# Side-chain replacements at the interface of a minibinder and a cupin barrel protein

The surface that the binder covers is a largely hydrophobic stretch of β-strands, bordered by a helix, several loops and the N-terminal segment of the target chain. The target is a Cupin 2 conserved barrel domain-containing protein from Sordariaceae, and the binder is a three-helix minibinder of 68 residues.

Target sequence: MNLNLCTPGNAPSGYAHSASWFQQRVGQVIPIGTNGSTLQVLNLQNTATATPLANDCQDLSVIVFEGTVEVILQDVPVFTLSRGGHWAVGVGKECKVRNPHKRSKAILYVVGTLVRGTAE

Starting binder sequence: SADRRLLRSVVEALRIIFAIEGMPESEFQAAFQEADNRAGHLSPREQLRVLFRVFFRYLDRHRRRRRQ

The predicted pose of the binder on its target:
């Protein structure tokens, strides 16, 4: 399987001011690329309450870009990931994430891919 | 299929992330080519793992060069 570098990589017109624009829209789910793909930037503070990650229409790939998070399944912390760590949340599934560190932020990128033909 | 669509979405996101971090397009293309050389023949799940490993190495190198 090849990673196709010739796929149009130009930002859609809505991403023309991407760096500053994305930083101003932390927490928002932003359409990117083709086929209903989305990108969401999360800046997680240290809180007692975990943040749910779920989507009824998308498979999610979650990437720890900075800091550390606990990943929680069914109210049980199952692993801790740092920068470069990643995991998936299938459509209709849920995980929760929490930043366990009071002195640092955690930055996650959540990449959503529209699931078509799941019933296939 | 579904795994390949997710992989494409992640590649698109990584290009944007590189742009956010101030990486030139040539750095993105170099990282992508390295990942493809290592994992282009493997499953999409392995390709994702290699993609993130390579891209974070490039990002870490870039961050080190920017710090003064």
């Amino acid at each position: 399987m090849n990673l196709n570098l010739c796929t149009p990589g130009n930002a859609p017109s809505g991403y023309a001011h991407s760096a500053s624009w994305f930083q101003q829209r932390v927490g928002q789910v932003i359409p990117i690329g083709t086929n209903g793909s989305t990108l969401q930037v999360l800046n997680l503070q240290n809180t007692a309450t975990a943040t749910p990650l779920a989507n009824d229409c998308q498979d999610l790939s979650v990437i720890v870009f900075e800091g550390t998070v606990e990943v929680i399944l069914q109210d049980v912390p199952v692993f801790t990931l740092s920068r470069g760590g990643h995991w998936a949340v299938g459509v209709g599934k849920e995980c929760k994430v929490r930043n366990p560190h009071k002195r640092s932020k955690a930055i996650l990128y959540v990449v959503g891919t529209l699931v078509r033909g799941t019933a296939e | 299929s579904a795994d390949r669509r997710l992989l494409r979405s992640v590649v698109e996101a990584l290009r944007i992330i590189f742009a956010i971090e101030g990486m030139p397009e040539s750095e993105f293309q170099a990282a992508f080519q390295e990942a493809d050389n290592r994992a282009g023949h493997l499953s999409p799940r392995e390709q994702l793992r290699v993609l993130f490993r390579v891209f974070f190495r490039y990002l870490d190198r870039h961050r080190r060069r920017r710090r003064q």

In the starting design, helix 1 lies across the strands, from target Thr113 to Tyr109, and reaches target Phe22. Helix 2 meets target Leu3 and Leu5, while helix 3 covers target Ile63 and Phe65 and forms salt bridges beside them. Each trial makes one or more replacements in the binder, always starting from the best design so far. All structures and changes in binding come from computation, not from measurement.

## Trial 1. Arg15Ser/Phe56His

With Arg15Ser/Phe56His in place, the binder is predicted to fall far short of the starting design. Originally, binder Arg15 hydrogen-bonds to the backbone of target Gly9, and binder Phe56 rests against target Ile63, Phe65, Arg83 and Gly84. The variant cannot be placed reliably on the target, so its contacts are unknown. Either the short serine or the more polar histidine could be responsible.

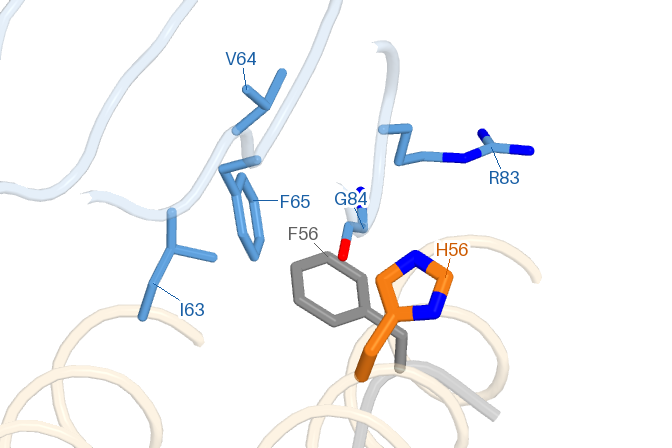
Phe56His beside target Ile63, Phe65, Arg83 and Gly84, with the old side chain in gray, the new one in orange and target residues in blue. These views use one predicted model apiece and draw its polar contacts as dashes; the description keeps to bonds found in a majority of the models.

## Trial 2. Ile17Val/Arg49Leu

The predicted effect of Ile17Val/Arg49Leu on binding, judged against the starting design, is a reduction. Valine keeps the isoleucine's contacts with target Phe65 and Tyr109, and leucine reaches target His86 where arginine had no regular partner. Elsewhere, binder Leu51 gains target Met1, while binder Glu21 loses target Phe65. A looser fit around Phe65 may outweigh the gains, although the two replacements are not separated.

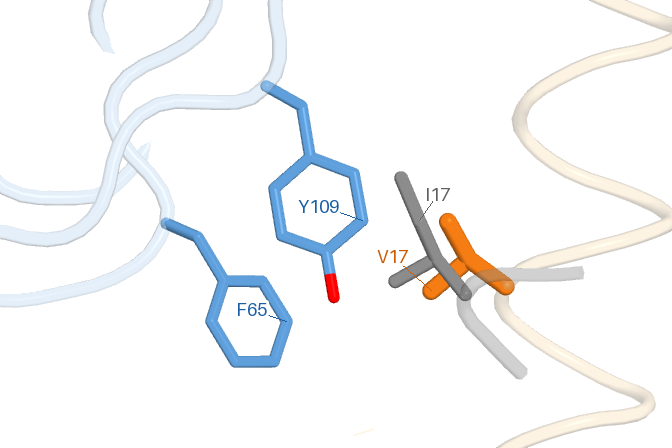
Ile17Val with target Phe65 and Tyr109.

## Trial 3. Phe56Met

Phe56Met, when placed in the starting design, shifts predicted binding unfavorably. Methionine still lies against target Phe65, Arg83 and Gly84, but the contact with target Ile63 disappears. Because this replacement comes alone, the loss belongs to position 56. A broad, rigid ring probably spans this patch more completely than a narrow, flexible chain can.

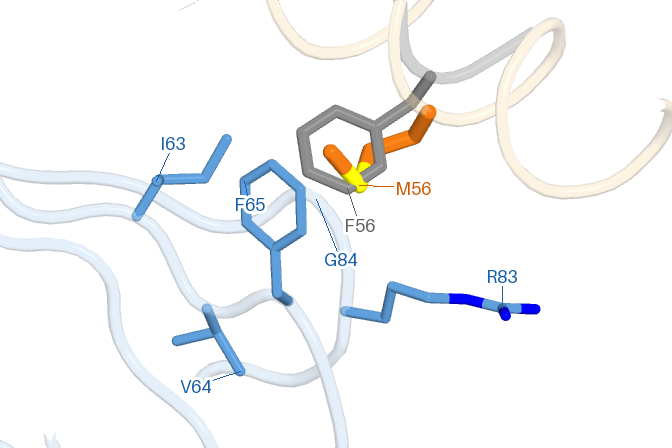
Phe56Met among target Ile63, Phe65, Arg83 and Gly84.

## Trial 4. Leu6Phe

If the binder undergoes Leu6Phe, its complex with the target is expected to form far less readily. Binder Leu6 sits against target Ser61, whereas the phenylalanine variant has no dependable binding arrangement. One plausible reading is that a rigid aromatic ring fits poorly among the small polar and acidic side chains of target Ser61, Thr113 and Asp59.

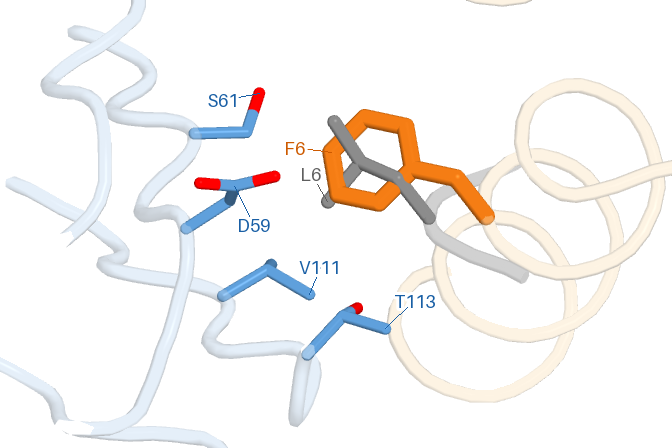
Leu6Phe near target Asp59, Ser61, Val111 and Thr113.

## Trial 5. Glu12Asp/Arg15Leu

Carrying Glu12Asp/Arg15Leu, the binder is predicted to underperform the starting design. Either acid at position 12 only grazes the target around Ile32 and Ser37. At position 15, leucine exchanges the hydrogen bond to target Gly9 for a nonpolar contact with target Pro8. That may be a poor exchange, though the shorter acid could also contribute.

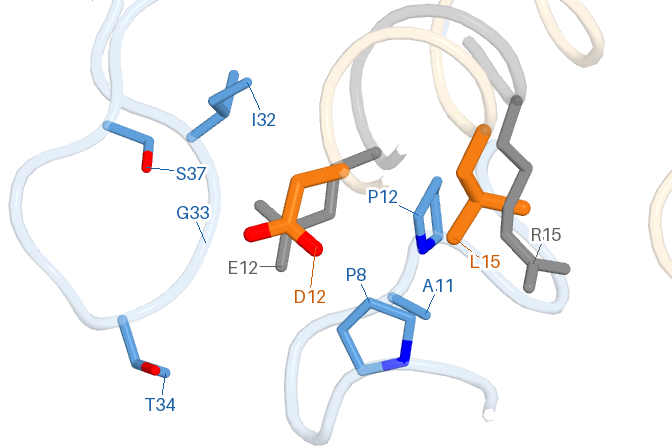
Glu12Asp/Arg15Leu with target Pro8, Ile32, Gly33, Thr34 and Ser37.

## Trial 6. Glu21Gln

The computed effect of Glu21Gln on binding, relative to the starting design, is a large improvement. Both side chains lie against target Phe65, but elsewhere binder Glu12 gains a hydrogen bond to target Ser37, and binder Arg63 settles against target Arg83. Glutamine has nearly the shape of glutamate without its charge, so it is probably less costly to shield from water beside an aromatic ring. Glu21Gln is carried forward.

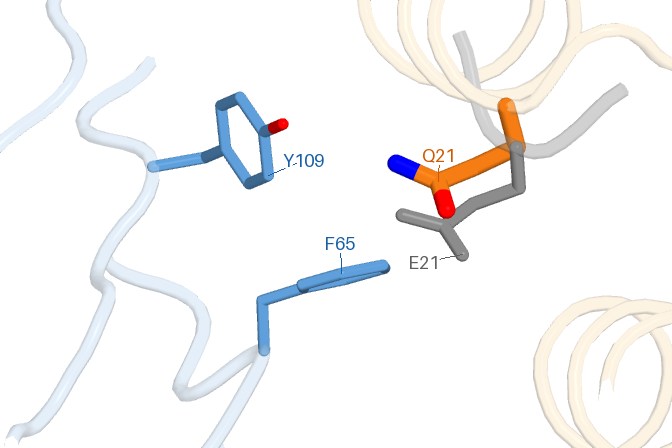
Glu21Gln beside target Phe65 and Tyr109.

## Trial 7. Gly40Phe

Gly40Phe, added to the best design so far, leaves predicted binding about where it was. This loop glycine only brushes target Met1, and phenylalanine makes similarly faint contact with target Met1 and Asn2. The ring apparently finds no pocket at the end of the target chain, and it is not kept.

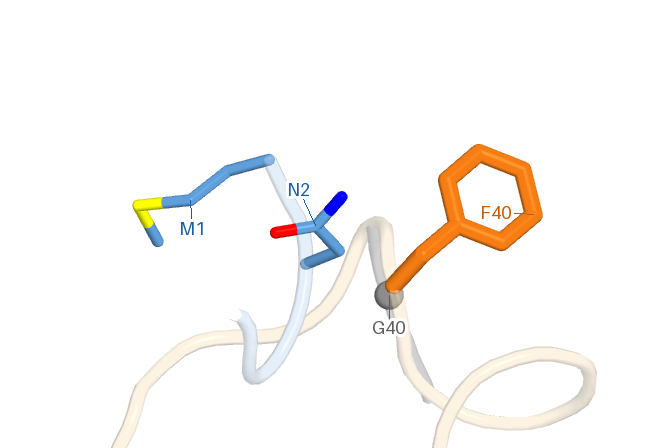
Gly40Phe near target Met1 and Asn2.

## Trial 8. Ala13Gly/Arg49Gln

If the binder receives Ala13Gly/Arg49Gln, the complex is predicted to form much less readily. The methyl group of binder Ala13 rests on target Val111, whereas glycine scarcely reaches target Val111 or Ile32. Glutamine at position 49 adds only a marginal contact with target His86. Glycine both removes packing and tends to destabilize helices, which makes it the likelier cause, though it is not tested alone.

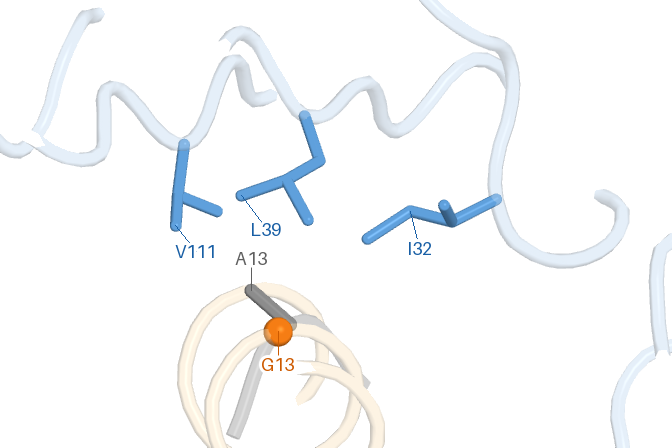
Ala13Gly with target Ile32, Leu39 and Val111.

## Trial 9. Ala13Phe/Ala35Met

With Ala13Phe/Ala35Met in place, the binder greatly underperforms the best design so far in the prediction. Beforehand, binder Ala13 faces target Val111, and binder Ala35 skims target Met1 and Leu3. No trustworthy placement emerges for the variant. Together with trial 8, this suggests that position 13 needs a small side chain and lacks room for a ring, although each trial includes a second replacement.

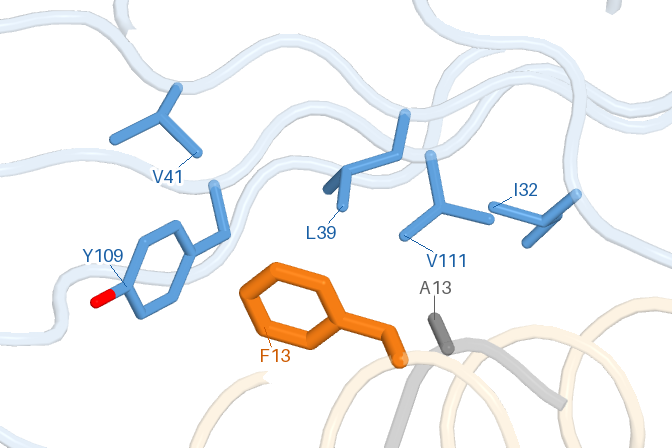
Ala13Phe among target Ile32, Leu39, Val41, Tyr109 and Val111.

## Trial 10. Ser9Ala/Asp36Arg

The modelled effect of Ser9Ala/Asp36Arg on binding is a large reduction. Alanine lacks the hydroxyl with which binder Ser9 hydrogen-bonds to target Ser37 and Thr113, and arginine gives up the contact between binder Asp36 and target Met1. Binder Leu6 and Val10 gain packing, but binder Glu12 loses its bond to target Ser37, and helix 3 loses some contact with target Phe65 and Arg83. The broken hydrogen bonds are a plausible cause, but the charge reversal may share the blame.

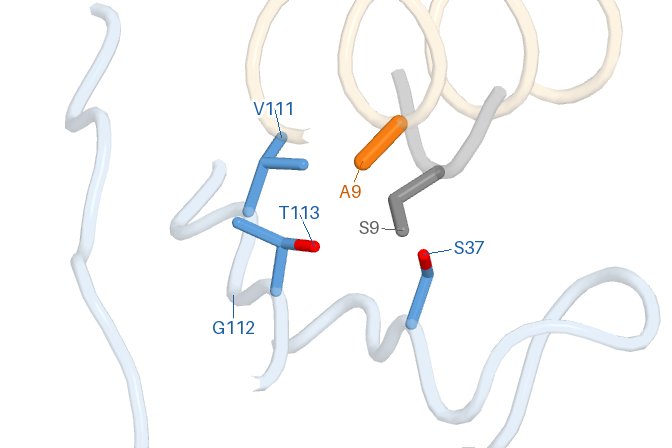
Ser9Ala beside target Ser37, Val111, Gly112 and Thr113.

## Trial 11. Gln29Asn

Gln29Asn, introduced into the best design so far, leaves computed binding essentially unchanged. Binder Gln29 leans on target Pro8 and hydrogen-bonds to its backbone, while the shorter asparagine makes no lasting contact. This hydrogen bond therefore seems dispensable, perhaps because water replaces it easily. The design retains glutamine.

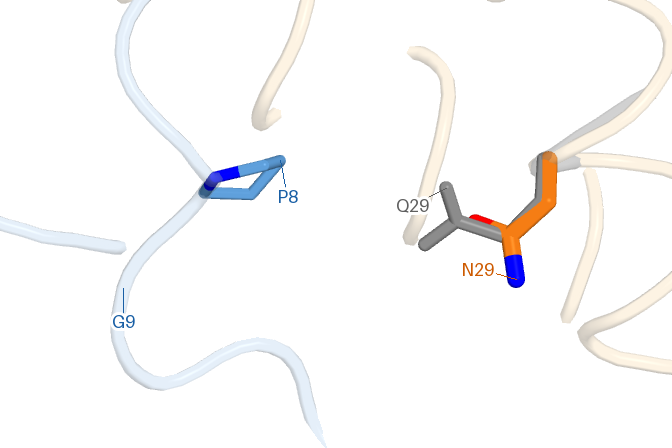
Gln29Asn near target Pro8 and Gly9.

## Trial 12. Glu12Asp/Ile20Pro

After Glu12Asp/Ile20Pro, the complex is expected to form less readily. The binder shifts on the target, and position 12 now hydrogen-bonds to target Asn10 instead of Ser37. Proline keeps the isoleucine's contacts with target Ala19 and Phe22 and adds target His17 and Ser18. Other helix 1 contacts appear, but binder Ser9 no longer fits closely against target Thr113. Proline may distort the helix, so that the added contacts come at the expense of the original fit.

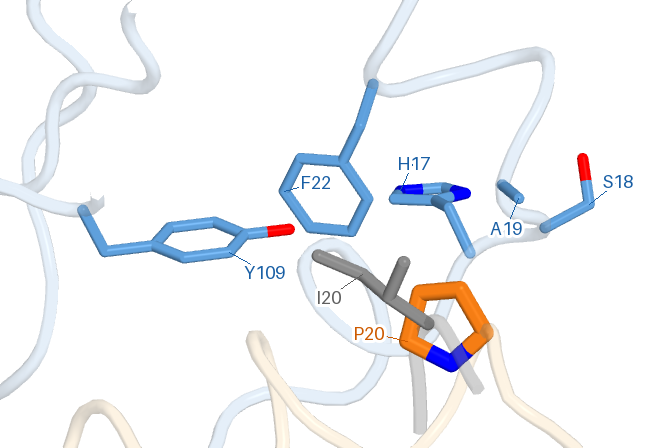
Ile20Pro with target His17, Ser18, Ala19 and Phe22.

## Trial 13. Arg8Tyr/Phe28His

With Arg8Tyr/Phe28His, the binder is predicted to trail the best design so far. Binder Arg8 lies along target Cys6 and binder Phe28 lightly meets target Pro8, but neither new side chain engages the target consistently. Extra packing by binder Leu6 and Val10 does not compensate. A looser hold on the target's N-terminal segment could explain the result, as could a disturbance of the binder's own fold.

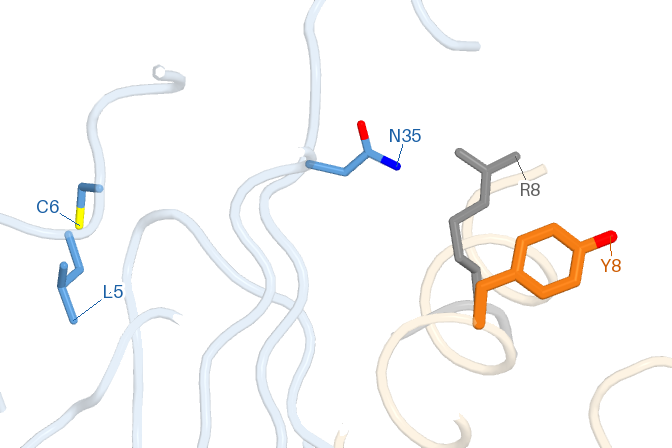
Arg8Tyr near target Leu5, Cys6 and Asn35.

## Trial 14. Arg5Asn/Gln29Ser

The predicted effect of Arg5Asn/Gln29Ser on binding is roughly neutral. Binder Arg5 hydrogen-bonds to the backbone of target Leu114 and contacts target Arg116, whereas asparagine merely grazes target Thr113. Serine at position 29 releases target Pro8, as asparagine did in trial 11. Both positions appear to contribute little, and the pair is not adopted.

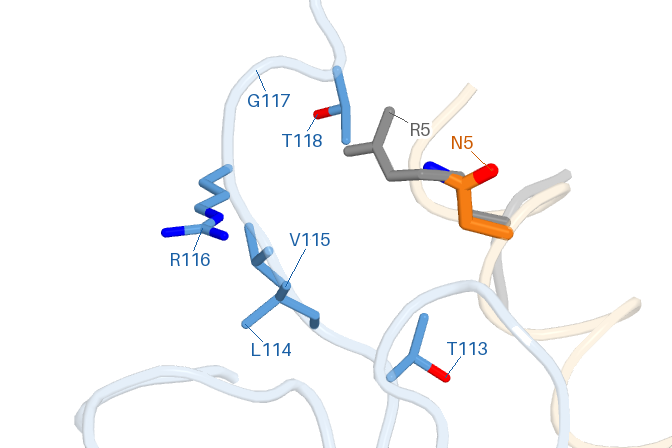
Arg5Asn alongside target Thr113, Leu114, Val115 and Arg116.

## Trial 15. Ile17Val/Ile20Val

Ile17Val/Ile20Val, when placed in the best design so far, shifts predicted binding sharply for the worse. Binder Ile17 contacts target Phe65 and Tyr109, and binder Ile20 contacts target Ala19 and Phe22. With each shortened by one carbon, the position of the binder becomes uncertain. Ile17Val also features in the loss in trial 2, which suggests, without isolating it, that this aromatic surface needs the full reach of isoleucine.

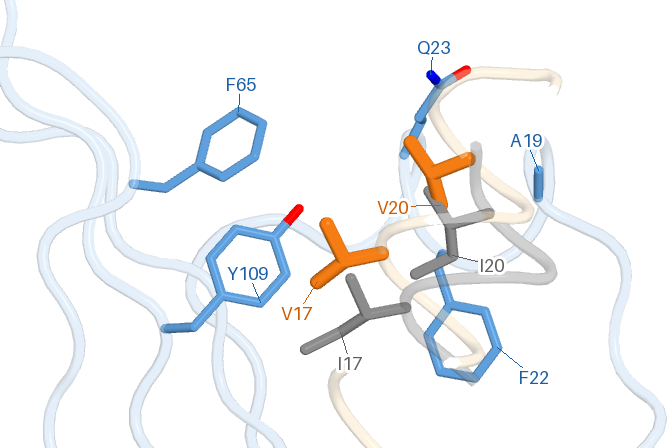
Ile17Val/Ile20Val with target Ala19, Phe22, Phe65 and Tyr109.

## Trial 16. Gly40Asp/Arg49His

If the binder undergoes Gly40Asp/Arg49His, the complex is predicted to form about as readily as before. Position 40 stays peripheral, brushing target Asn2 instead of Met1. Histidine at position 49, unlike arginine, lies against target His86 and hydrogen-bonds to it. Either this new interaction is worth little or the aspartate offsets it, and the pair is set aside.

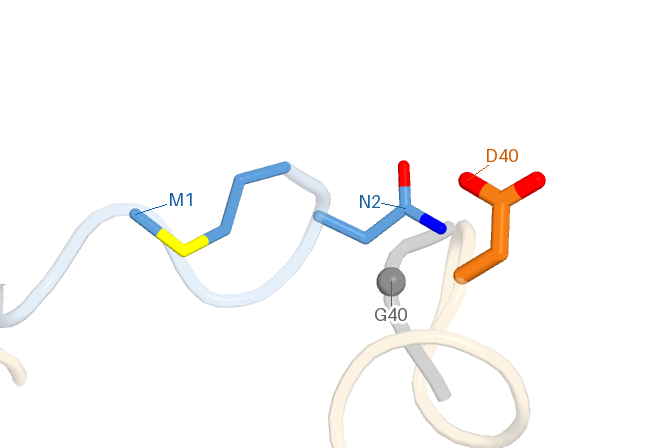
Gly40Asp near target Met1 and Asn2.

## Trial 17. Arg49His/Phe52Leu

With Arg49His/Phe52Leu in place, the binder is predicted to outperform the best design so far. Histidine now makes only glancing contact with target His86, and leucine preserves the phenylalanine's contacts with target Ile63 and His86. On helix 1, binder Val10 gains target Val111 and binder Ile20 gains target Gln23. The local contacts do not explain the gain, although the smaller leucine might let the helices settle more closely. Both replacements are carried forward.

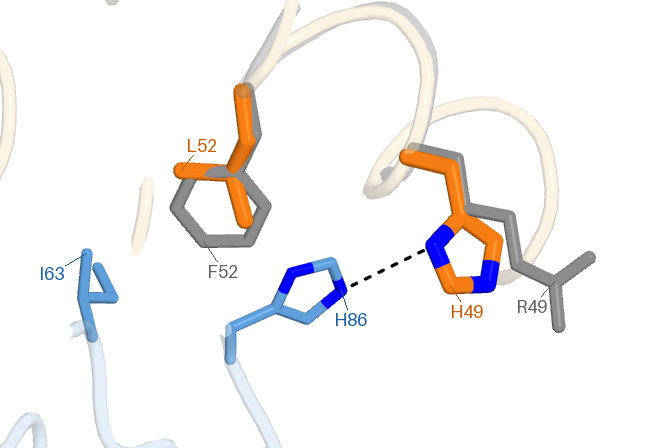
Arg49His/Phe52Leu beside target Ile63 and His86.

## Trial 18. Leu7Phe/Gln21Val

The effect of Leu7Phe/Gln21Val on computed binding is a large reduction. In the best design so far, binder Leu7 has no persistent target partner, and binder Gln21 lies against target Phe65. The variant yields no reliable complex to inspect. Phenylalanine may crowd its neighbors, or the short, branched valine may be a poor substitute for glutamine despite also being uncharged.

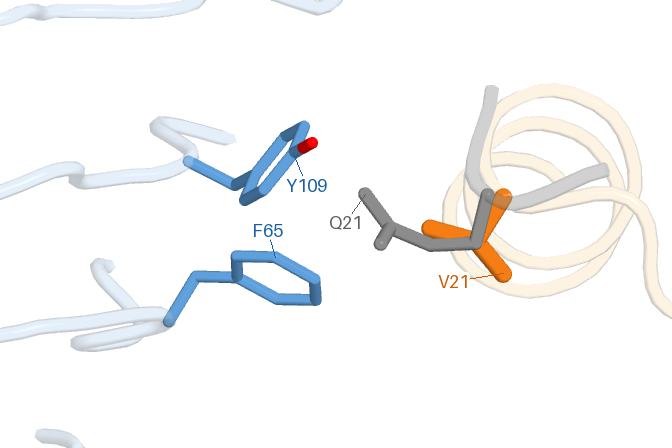
Gln21Val with target Phe65 and Tyr109.

## Trial 19. Leu6Arg/Leu59Phe

Leu6Arg/Leu59Phe, added to the best design so far, shifts predicted binding favorably. Binder Leu6 only skims target Ser61 and Thr113, whereas arginine forms a salt bridge with target Asp59. At binder position 59, phenylalanine keeps the leucine's contact with target Phe65. Elsewhere, binder Arg8 moves from target Leu5 to Cys6, and binder Ile20 loses target Ala19 and Gln23. A flexible cation plausibly suits the polar site better than the ring of trial 4, though aromatic packing against Phe65 may also help. Both replacements are kept.

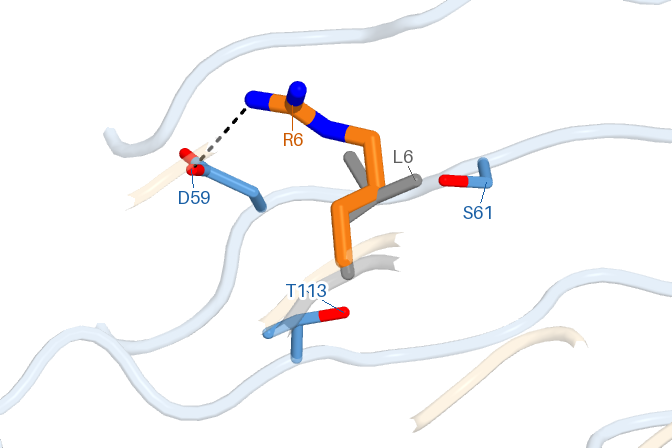
Leu6Arg near target Asp59, Ser61 and Thr113.

## What the target wants from a binder

The best design overall comes from trial 19. It carries Leu6Arg/Glu21Gln/Arg49His/Phe52Leu/Leu59Phe and is predicted to bind far better than the starting design, with a confidently modelled interface.

Final binder sequence: SADRRRLRSVVEALRIIFAIQGMPESEFQAAFQEADNRAGHLSPREQLHVLLRVFFRYFDRHRRRRRQ

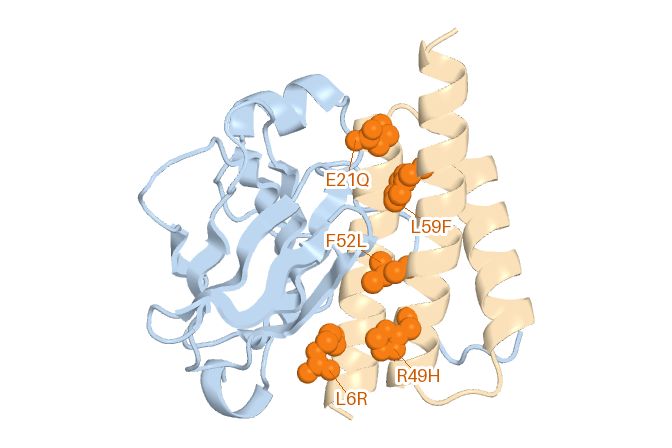
The final complex, with the target in pale blue, the binder in pale orange and the side chains that differ from the start as orange spheres.

The predictions favor a closely fitted hydrophobic center. On binder helix 1, this means a small Ala13 against target Val111 and full-length isoleucines at positions 17 and 20 against target Tyr109 and Phe22. Binder Ile16, never varied, sits among target Tyr15, Phe22, Ile32 and Leu39. On helix 3, they favor an aromatic Phe56 across target Ile63 and Phe65, while binder His49, Leu52 and Phe59 are supported only as members of pairs.

Around that center, the predictions favor matched polar chemistry. The clearest preference is for neutral glutamine at binder position 21, beside target Phe65. Paired replacements also support a hydroxyl at position 9 for target Ser37 and Thr113, arginine at position 6 for target Asp59, and arginine at position 15 for the backbone of target Gly9. They likewise support keeping binder Glu12 near target Ser37 and binder Asp36 at the target's N-terminus. Binder positions 5, 29 and 40 appear tolerant of the replacements tried.

The predictions argue most directly against glutamate at binder position 21, phenylalanine at position 6 and methionine at position 56. With less certainty, they argue against glycine or a bulky ring at position 13, proline at position 20, and shortening the isoleucines that face the target's aromatic residues.